Editing a nanobody against a Caulobacter DUF1871 protein

Target, a DUF1871 family protein from Caulobacter (possibly one domain of it): MNVDRKAALRRIDEIRRVLLADWDPLSVGSNPKLSDEYDFCLGKVLKAIDTGEAGRVVDLLVEMEDYLGVGPTNRESLAPVARRLLELPRT

Starting binder, a 124-residue nanobody: DVQLVESGGGLVQPGGSLRLSCAYSGSLYSVRLVDWYRQAPGKERELVAGIMFILGLPADSTNYADSVKGRFTISRDSAKNTVYLQMNSLKPEDTAVYYCNAFAAKGGKEYDYWGQGTQVTVSS

Structure prediction before any mutation:
């Protein structure tokens, strides 16, 4: 039981690192004090990754950019981010 | 570094209540799992209750040992970096040292912290 919860948190940390390194629409990835800026969407990102569909992950990232009030990034530019997220180990 | 301080223990009669607090301080704001364990004399340390914080979902994830379900409630106050264990309908078998444990995963590293414990004694 406790092992499964720790594995979930490791997976969430890996997702956070991809979002900060490869997506980062607010340009905060180099500031350790702002490393949780994208935590608001981690649950949704996890659900999108679990579909296995890159298009769904891209759709979510576009939706989150709209929520953040940034102009939508070109979908072609988001495809590598979606691929990185889908390549993460599931557990 | 993270420091954990338990408080709220004491002596209480059967049927009584106590609220334990686990305050976590330091620069590790990414703490996402806090557990309460207890250890009675001559027994193994056992998990009592846990709370996992998942931002982006509407509610924290909680779990309880069967022996405390319905009597104990774990909760948190993120403004104070504090997790609480509300203990109601206390029984003599709840007598133990209660420990707070915090786990965080950040930047590819894992952090596992323990407090020094607080004594709970349930006795007539």
């Amino acid at each position: 039981m406790n092992v499964d919860r720790k594995a979930a948190l490791r997976r969430i940390d890996e997702i956070r690192r991809v979002l900060l390194a490869d997506w980062d629409p607010l340009s905060v990835g180099s500031n350790p004090k702002l490393s949780d800026e994208y935590d608001f969407c981690l649950g949704k990102v996890l659900k999108a990754i679990d579909t296995g569909e890159a298009g769904r992950v891209v759709d979510l990232l576009v939706e989150m950019e709209d929520y953040l009030g940034v102009g939508p990034t070109n979908r072609e530019s988001l495809a590598p981010v979606a691929r990185r997220l889908l390549e993460l180990p599931r557990t | 570094d993270v420091q954990l301080v338990e408080s709220g223990g004491g002596l209480v009669q059967p049927g009584g209540s106590l609220r334990l607090s686990c305050a976590y301080s330091g620069s590790l704001y990414s703490v996402r799992l806090v557990d309460w364990y207890r250890q009675a004399p001559g027994k193994e340390r056992e998990l009592v209750a846990g709370i996992m914080f998942i931002l982006g979902l509407p509610a924290d994830s909680t779990n309880y040992a069967d022996s405390v379900k319905g009597r104990f409630t774990i909760s948190r106050d993120s403004a104070k970096n504090t997790v609480y264990l509300q203990m109601n309908s206390l029984k003599p078998e709840d007598t133990a040292v209660y420990y707070c444990n915090a786990f965080a995963a950040k930047g590819g590293k894992e952090y596992d912290y323990w407090g020094q414990g607080t004594q709970v004694t349930v006795s007539s």

The target site comprised a helical face running from Arg5 to Arg16, a second from Leu42 to Lys47, and the loop residues Met1, Asn2 and Asp39 to Cys41. Residues are numbered sequentially along each chain, not by an antibody scheme. All structures and binding effects were computed, and none was measured. Each step edited the template, the best design up to that point.

Step 1. Asp35→Glu + Met52→Phe altered a CDR1 salt bridge to target Arg5 and a CDR2 side chain lying against Arg5 and Leu9. Computed binding was about the same, and the template was kept. The variant could not be placed reliably, so the fit of the larger side chains remained unknown.

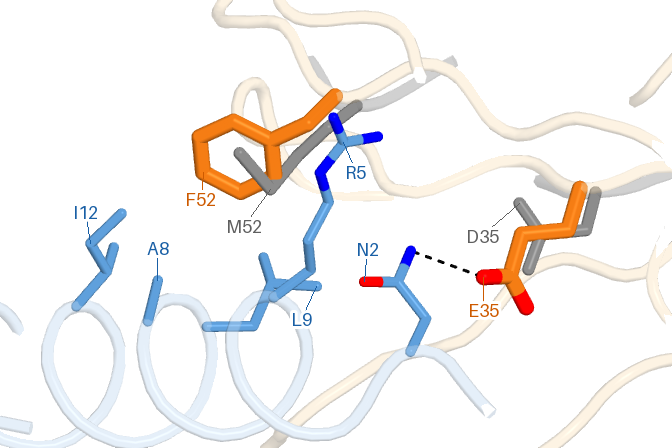
Met52→Phe + Asp35→Glu near target Asn2, Arg5 and Leu9, with old side chains gray, new ones orange and target residues blue. These views use one predicted model apiece and draw its polar contacts as dashes; a bond that most other predictions lack is treated as absent in the text.

Step 2. Asp35→Asn + Ile54→Leu + Leu55→Arg + Lys106→Arg changed residues that, respectively, paired with target Arg5, grazed Ile12, lay against Asp39 and hydrogen-bonded to Ser35. The predicted interaction persisted essentially unaltered, and the template stayed. Asn35 lost the salt bridge, but Arg55 formed one with target Asp36, Leu54 settled against Ile12, and Arg106 kept the hydrogen bond. Gains and losses may have cancelled.

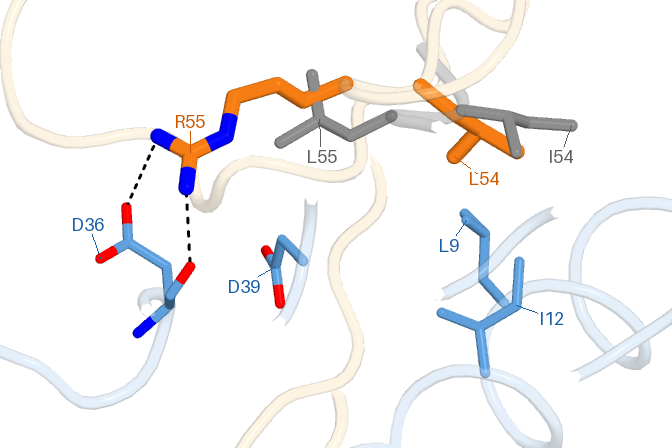
Leu55→Arg + Ile54→Leu near target Ile12, Asp36 and Asp39.

Step 3. Glu110→Met + Asp112→His replaced the CDR3 salt-bridge partners of target Arg10 and Lys6. The pair disfavored predicted binding and was discarded. No dependable pose emerged, but removing both acids plausibly weakened attraction to this basic patch.

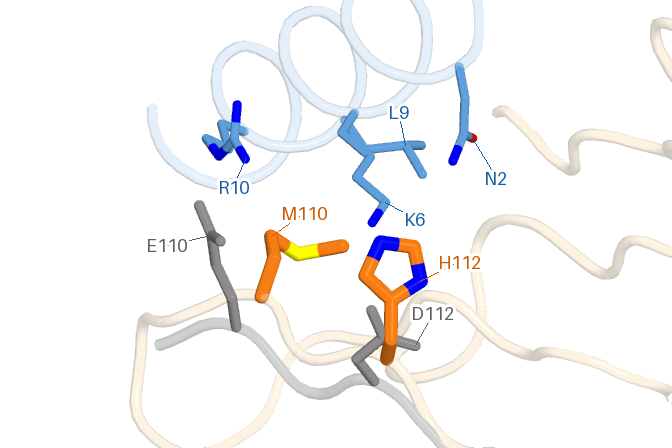
Glu110→Met + Asp112→His, laid onto the earlier pose, near target Lys6 and Arg10.

Step 4. Gly50→Ser + Phe103→Met changed a CDR2 residue at the fringe of target Arg5 and a CDR3 ring resting on Lys6 and Leu9. The variant reduced modelled binding and was dropped. Its placement was uncertain. Flexible methionine may have covered that surface less well than a ring, although Ser50 could also have been responsible.

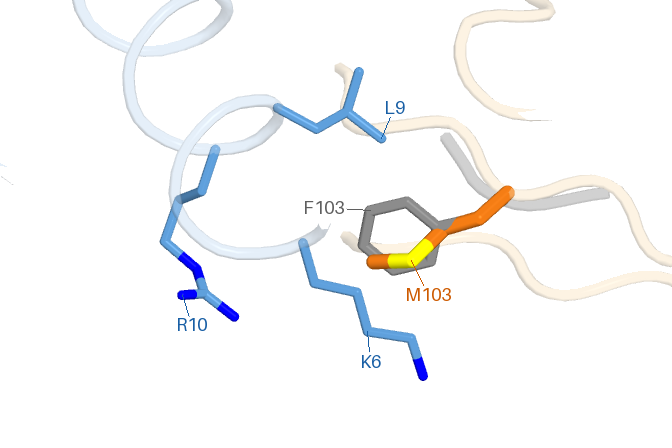
Phe103→Met near target Lys6, Leu9 and Arg10.

Step 5. Phe103→Tyr + Lys106→Arg modified the same ring and the hydrogen-bond partner of target Ser35. The edits helped predicted binding, and this variant became the template. Tyr103 still covered target Lys6 and Leu9, while Arg106 kept the Ser35 bond despite approaching the like-charged Arg16. These contacts did not explain the gain.

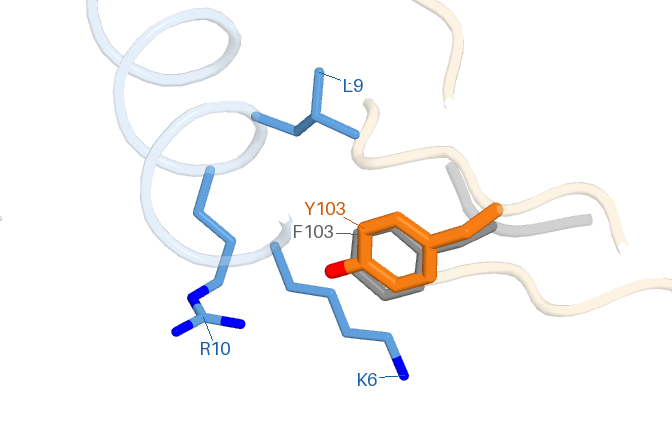
Phe103→Tyr near target Lys6, Leu9 and Arg10.

Step 6. Leu33→Ile + Tyr103→Arg changed a CDR1 side chain touching target Arg5 and Leu9, and the ring over Lys6 and Leu9. Computed binding was far weaker, so the template was retained. No reliable pose was obtained. Arginine probably suited this spot poorly, bringing positive charge close to target Lys6 and Arg10.

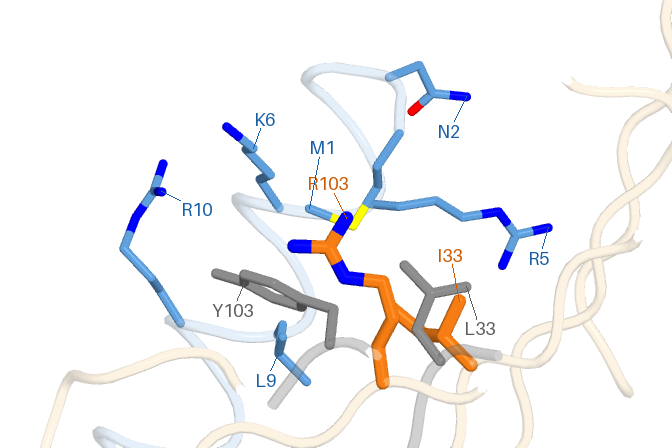
Leu33→Ile + Tyr103→Arg near target Arg5, Lys6, Leu9 and Arg10.

Step 7. Leu57→Ile + Tyr103→Arg combined the same ring replacement with an edit to a CDR2 residue lying against target Gly43. The predicted interaction weakened greatly, and the variant, again of uncertain pose, was dropped. Arg103 was common to this step and the previous one, making it the likelier cause, though it was not tested alone.

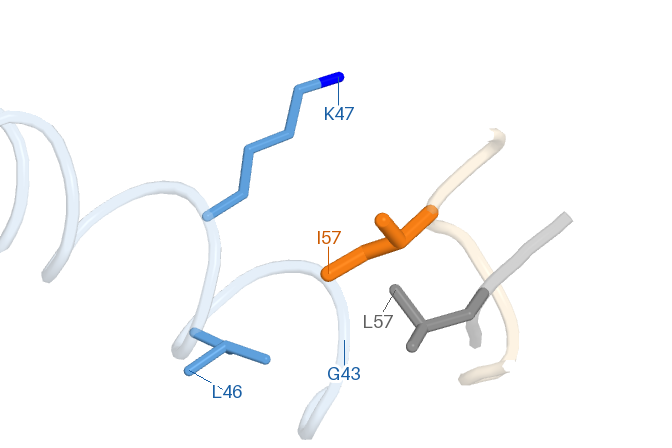
Leu57→Ile near target Gly43, Leu46 and Lys47.

Step 8. Tyr29→Ser + Leu55→Pro replaced a CDR1 ring against target Asp36 and a CDR2 side chain that, in this template, touched Phe40. The pair strongly favored predicted binding and was carried forward. Ser29 hydrogen-bonded to target Arg16, while Pro55 kept the Phe40 contact and made a backbone-to-backbone hydrogen bond with Gly43. Binder Leu57 also reached target Lys47. Proline may have stiffened CDR2 in a useful shape, but its share could not be separated from that of Ser29.

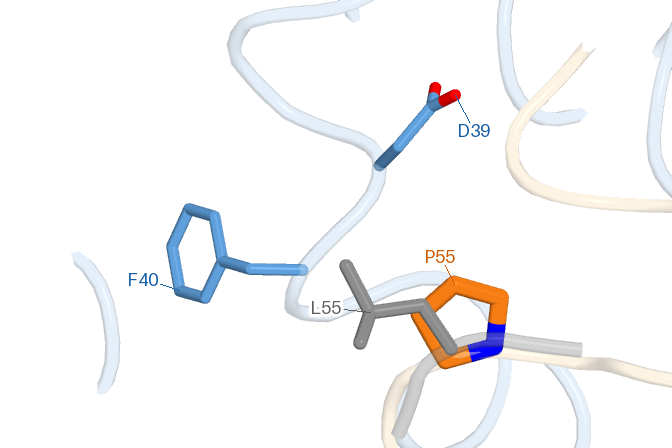
Leu55→Pro near target Asp39 and Phe40.

Step 9. Asp35→Thr + Gly50→Ile changed the salt-bridge partner of target Arg5 and the glycine that skirted it. The variant lowered modelled binding and was not kept. Thr35 hydrogen-bonded to target Asn2 and Ile50 pressed against Arg5, which lost both the salt bridge and its hydrogen bond to binder Asn63. Because the bridge had also gone in step 2 without net cost, crowding by Ile50 may have contributed.

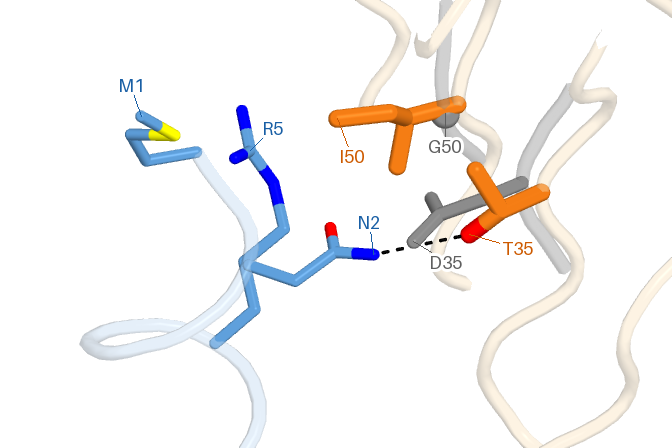
Gly50→Ile + Asp35→Thr near target Met1, Asn2 and Arg5.

Step 10. Met52→Ile + Leu57→Tyr + Tyr103→Arg + Arg106→Leu altered residues contacting, respectively, target Arg5 and Leu9; Gly43 and Lys47; Lys6, Leu9 and Arg10; and Ser35. Together they hindered predicted binding, and the template stood. Tyr57 reached target Leu46 and Leu106 met Arg16, but neither Ile52 nor Arg103 held Leu9, and binder Asp112 lost its bridge to Lys6. Poorer coverage of target Leu9 and the added positive charge were plausible causes.

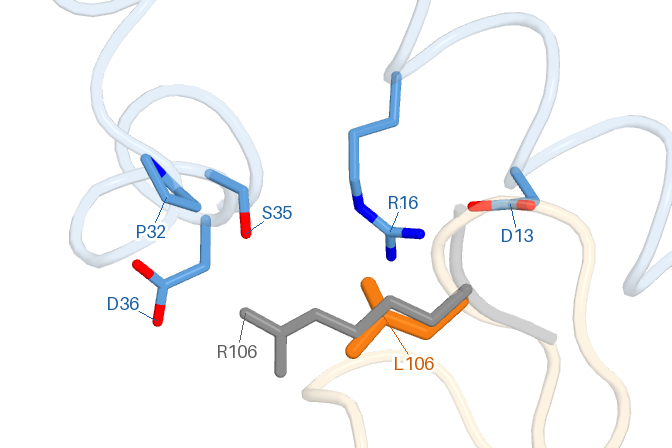
Arg106→Leu near target Asp13, Arg16 and Ser35.

Step 11. Val31→Ala + Ala105→Val trimmed a CDR1 side chain against target Ile12 and enlarged a CDR3 one against Arg10. Computed binding was tighter, giving a new template. Ala31 made only slight contact, whereas Val105 spanned target Leu9, Arg10 and Asp13, and binder Met52 gained Ala8. Better filling along the helix probably outweighed the losses, which included the bridge from binder Asp112 to target Lys6.

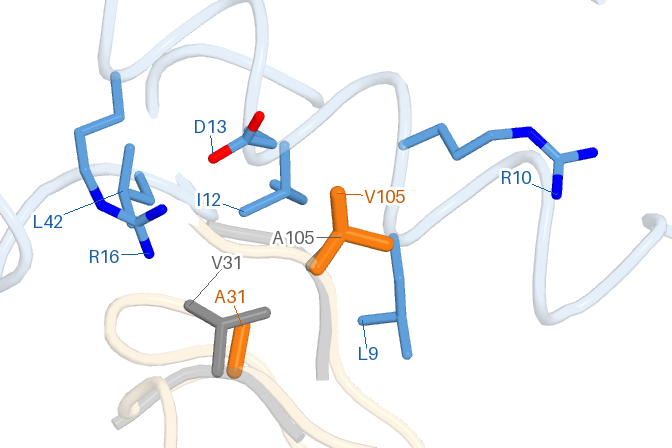
Ala105→Val + Val31→Ala near target Leu9, Arg10, Ile12 and Asp13.

Step 12. Ala31→Leu + Gly56→Tyr enlarged residues that brushed target Leu9 and Ile12, and Phe40, Gly43 and Lys44, respectively. The predicted interaction weakened sharply, and the edits were discarded. The pose shifted, with Tyr56 lying against target Ile12, Leu42 and Gly43 and Leu31 finding no stable partner. Binder Ser29 and Ser30 lost their hydrogen bonds to target Arg16 and Asp39, suggesting that the added bulk had displaced CDR1.

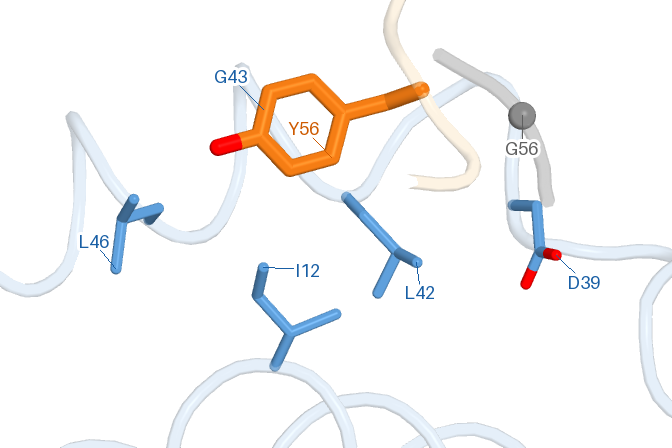
Gly56→Tyr, with the old binder laid onto the new pose, near target Ile12, Leu42 and Gly43.

Step 13. Pro55→Gly + Val105→Thr changed the backbone partner of target Gly43 and the valine across Leu9, Arg10 and Asp13. The pair strongly disfavored modelled binding, leaving the template in place. Gly55 kept the backbone bond and Thr105 hydrogen-bonded to the backbone of target Leu9, but binder Ser29 and Ser30 again lost their hydrogen bonds. A looser CDR2, a more polar residue 105, or both may have been responsible.

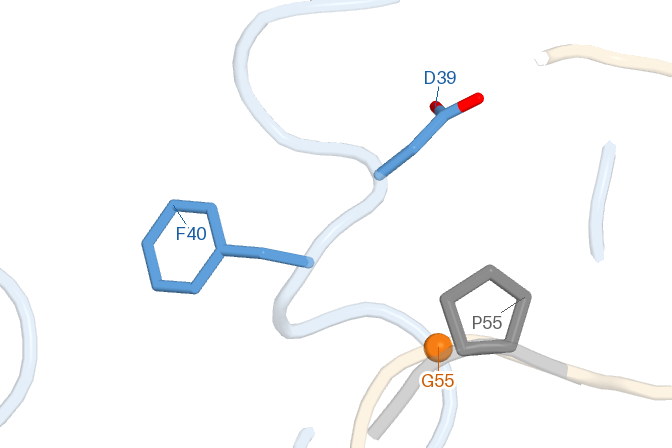
Pro55→Gly near target Asp39 and Phe40.

Step 14. Ala31→Pro + Glu110→Arg replaced a light contact with target Leu9 and Ile12 and reversed the charge paired with Arg10. The variant did essentially nothing to predicted binding and was not adopted. Arg110 had no lasting contact and binder Ser30 lost its bond to target Asp39, but Pro31 rested on Ile12 and Pro55 regained Phe40. Either the new packing compensated or the lost bonds contributed little.

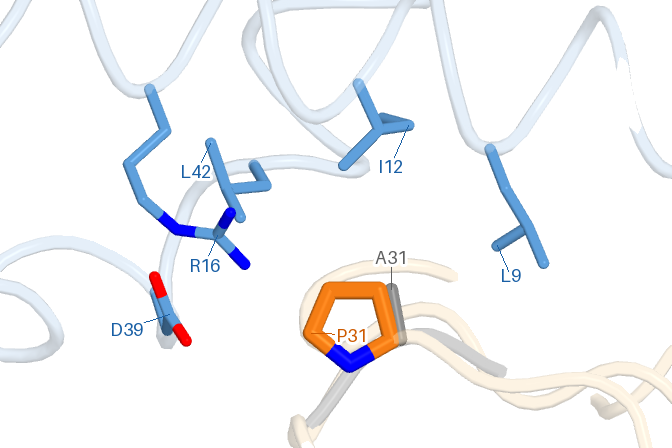
Ala31→Pro near target Leu9, Ile12 and Arg16.

Step 15. Arg32→Asn + Leu33→Ala + Tyr103→Phe + Asp112→Glu changed residues that, respectively, grazed target Leu9, lay against Arg5, covered Lys6 and Leu9, and barely reached Lys6. The set helped predicted binding and became the template. Asn32 and Ala33 made only light contact, Phe103 extended its coverage to target Met1, and Glu112 formed a salt bridge with Lys6. The longer acid and the removal of a positive charge near the basic helix may both have helped, though no edit was isolated.

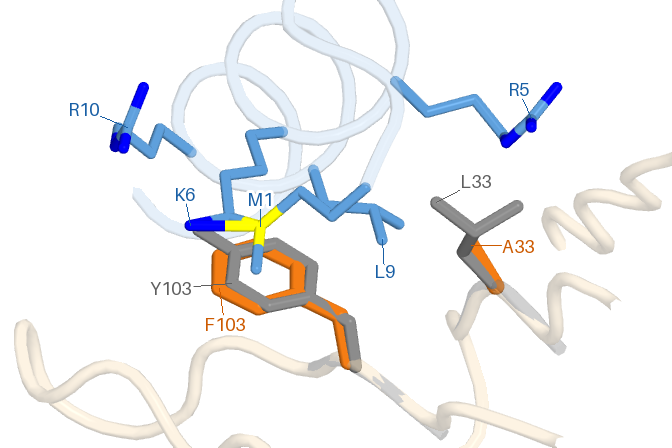
Tyr103→Phe + Leu33→Ala near target Met1, Arg5, Lys6 and Leu9.

Step 16. Ser30→Gly + Pro55→Lys replaced the hydrogen-bond partners of target Asp39 and the Gly43 backbone. Computed binding was far weaker, and the variant was dropped. Both bonds disappeared, with Gly30 only skimming target Arg16 and Asp39 and Lys55 lying against Asp39. Arginine had been tolerated at binder position 55 in step 2, so the lost bonds and rigidity seemed a likelier cause than charge alone.

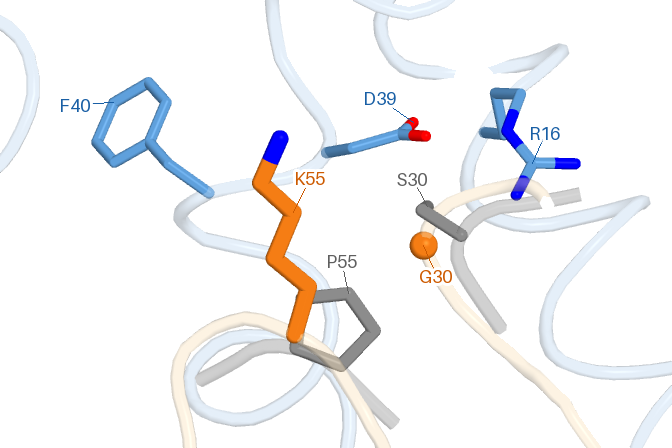
Pro55→Lys + Ser30→Gly near target Arg16, Asp39 and Phe40.

The best design came from step 15, with a confidently modelled interface and predicted binding far better than at the start. It carried Tyr29→Ser + Val31→Ala + Arg32→Asn + Leu33→Ala + Leu55→Pro + Ala105→Val + Lys106→Arg + Asp112→Glu, with position 103 restored to phenylalanine.

Final binder: DVQLVESGGGLVQPGGSLRLSCAYSGSLSSANAVDWYRQAPGKERELVAGIMFIPGLPADSTNYADSVKGRFTISRDSAKNTVYLQMNSLKPEDTAVYYCNAFAVRGGKEYEYWGQGTQVTVSS

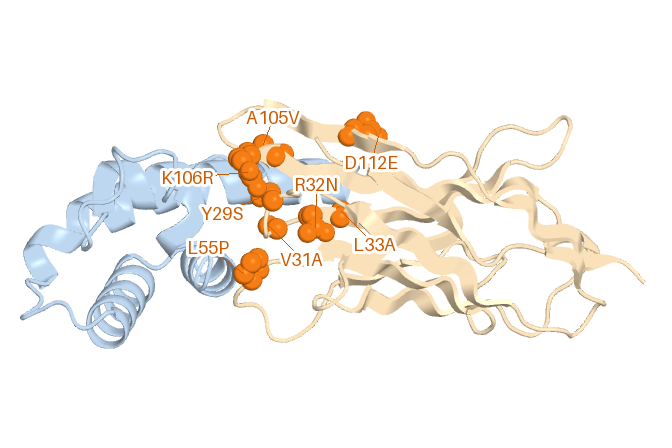
The final complex, with the target pale blue, the binder pale orange and side chains that differ from the start as orange spheres.

The predictions favored nonpolar cover for target Leu9, supplied by binder Met52, Val105 and an aromatic ring at 103. Around it, binder Asp35, Glu112 and Glu110 paired with target Arg5, Lys6 and Arg10, although the acids at 35 and 110 were each replaced without net loss in one combination. Binder Asn63 also bonded to target Arg5, and the backbones of Gly107 and Gly108 to Asp13.

Across the rest of the site, the predictions favored small hydroxyl side chains at binder positions 29 and 30, facing target Arg16 and Asp39, and proline at 55 beside Gly43. Aliphatic residues at 54 and 57 lay against target Ile12 and Leu42, and Gly43 and Lys47, respectively. They disfavored variants that placed arginine at 103, removed both CDR3 acids, added bulk at 50 or at 31 and 56 together, or exchanged Pro55 for glycine or lysine. Because every step combined edits, these preferences remained inferences about individual positions.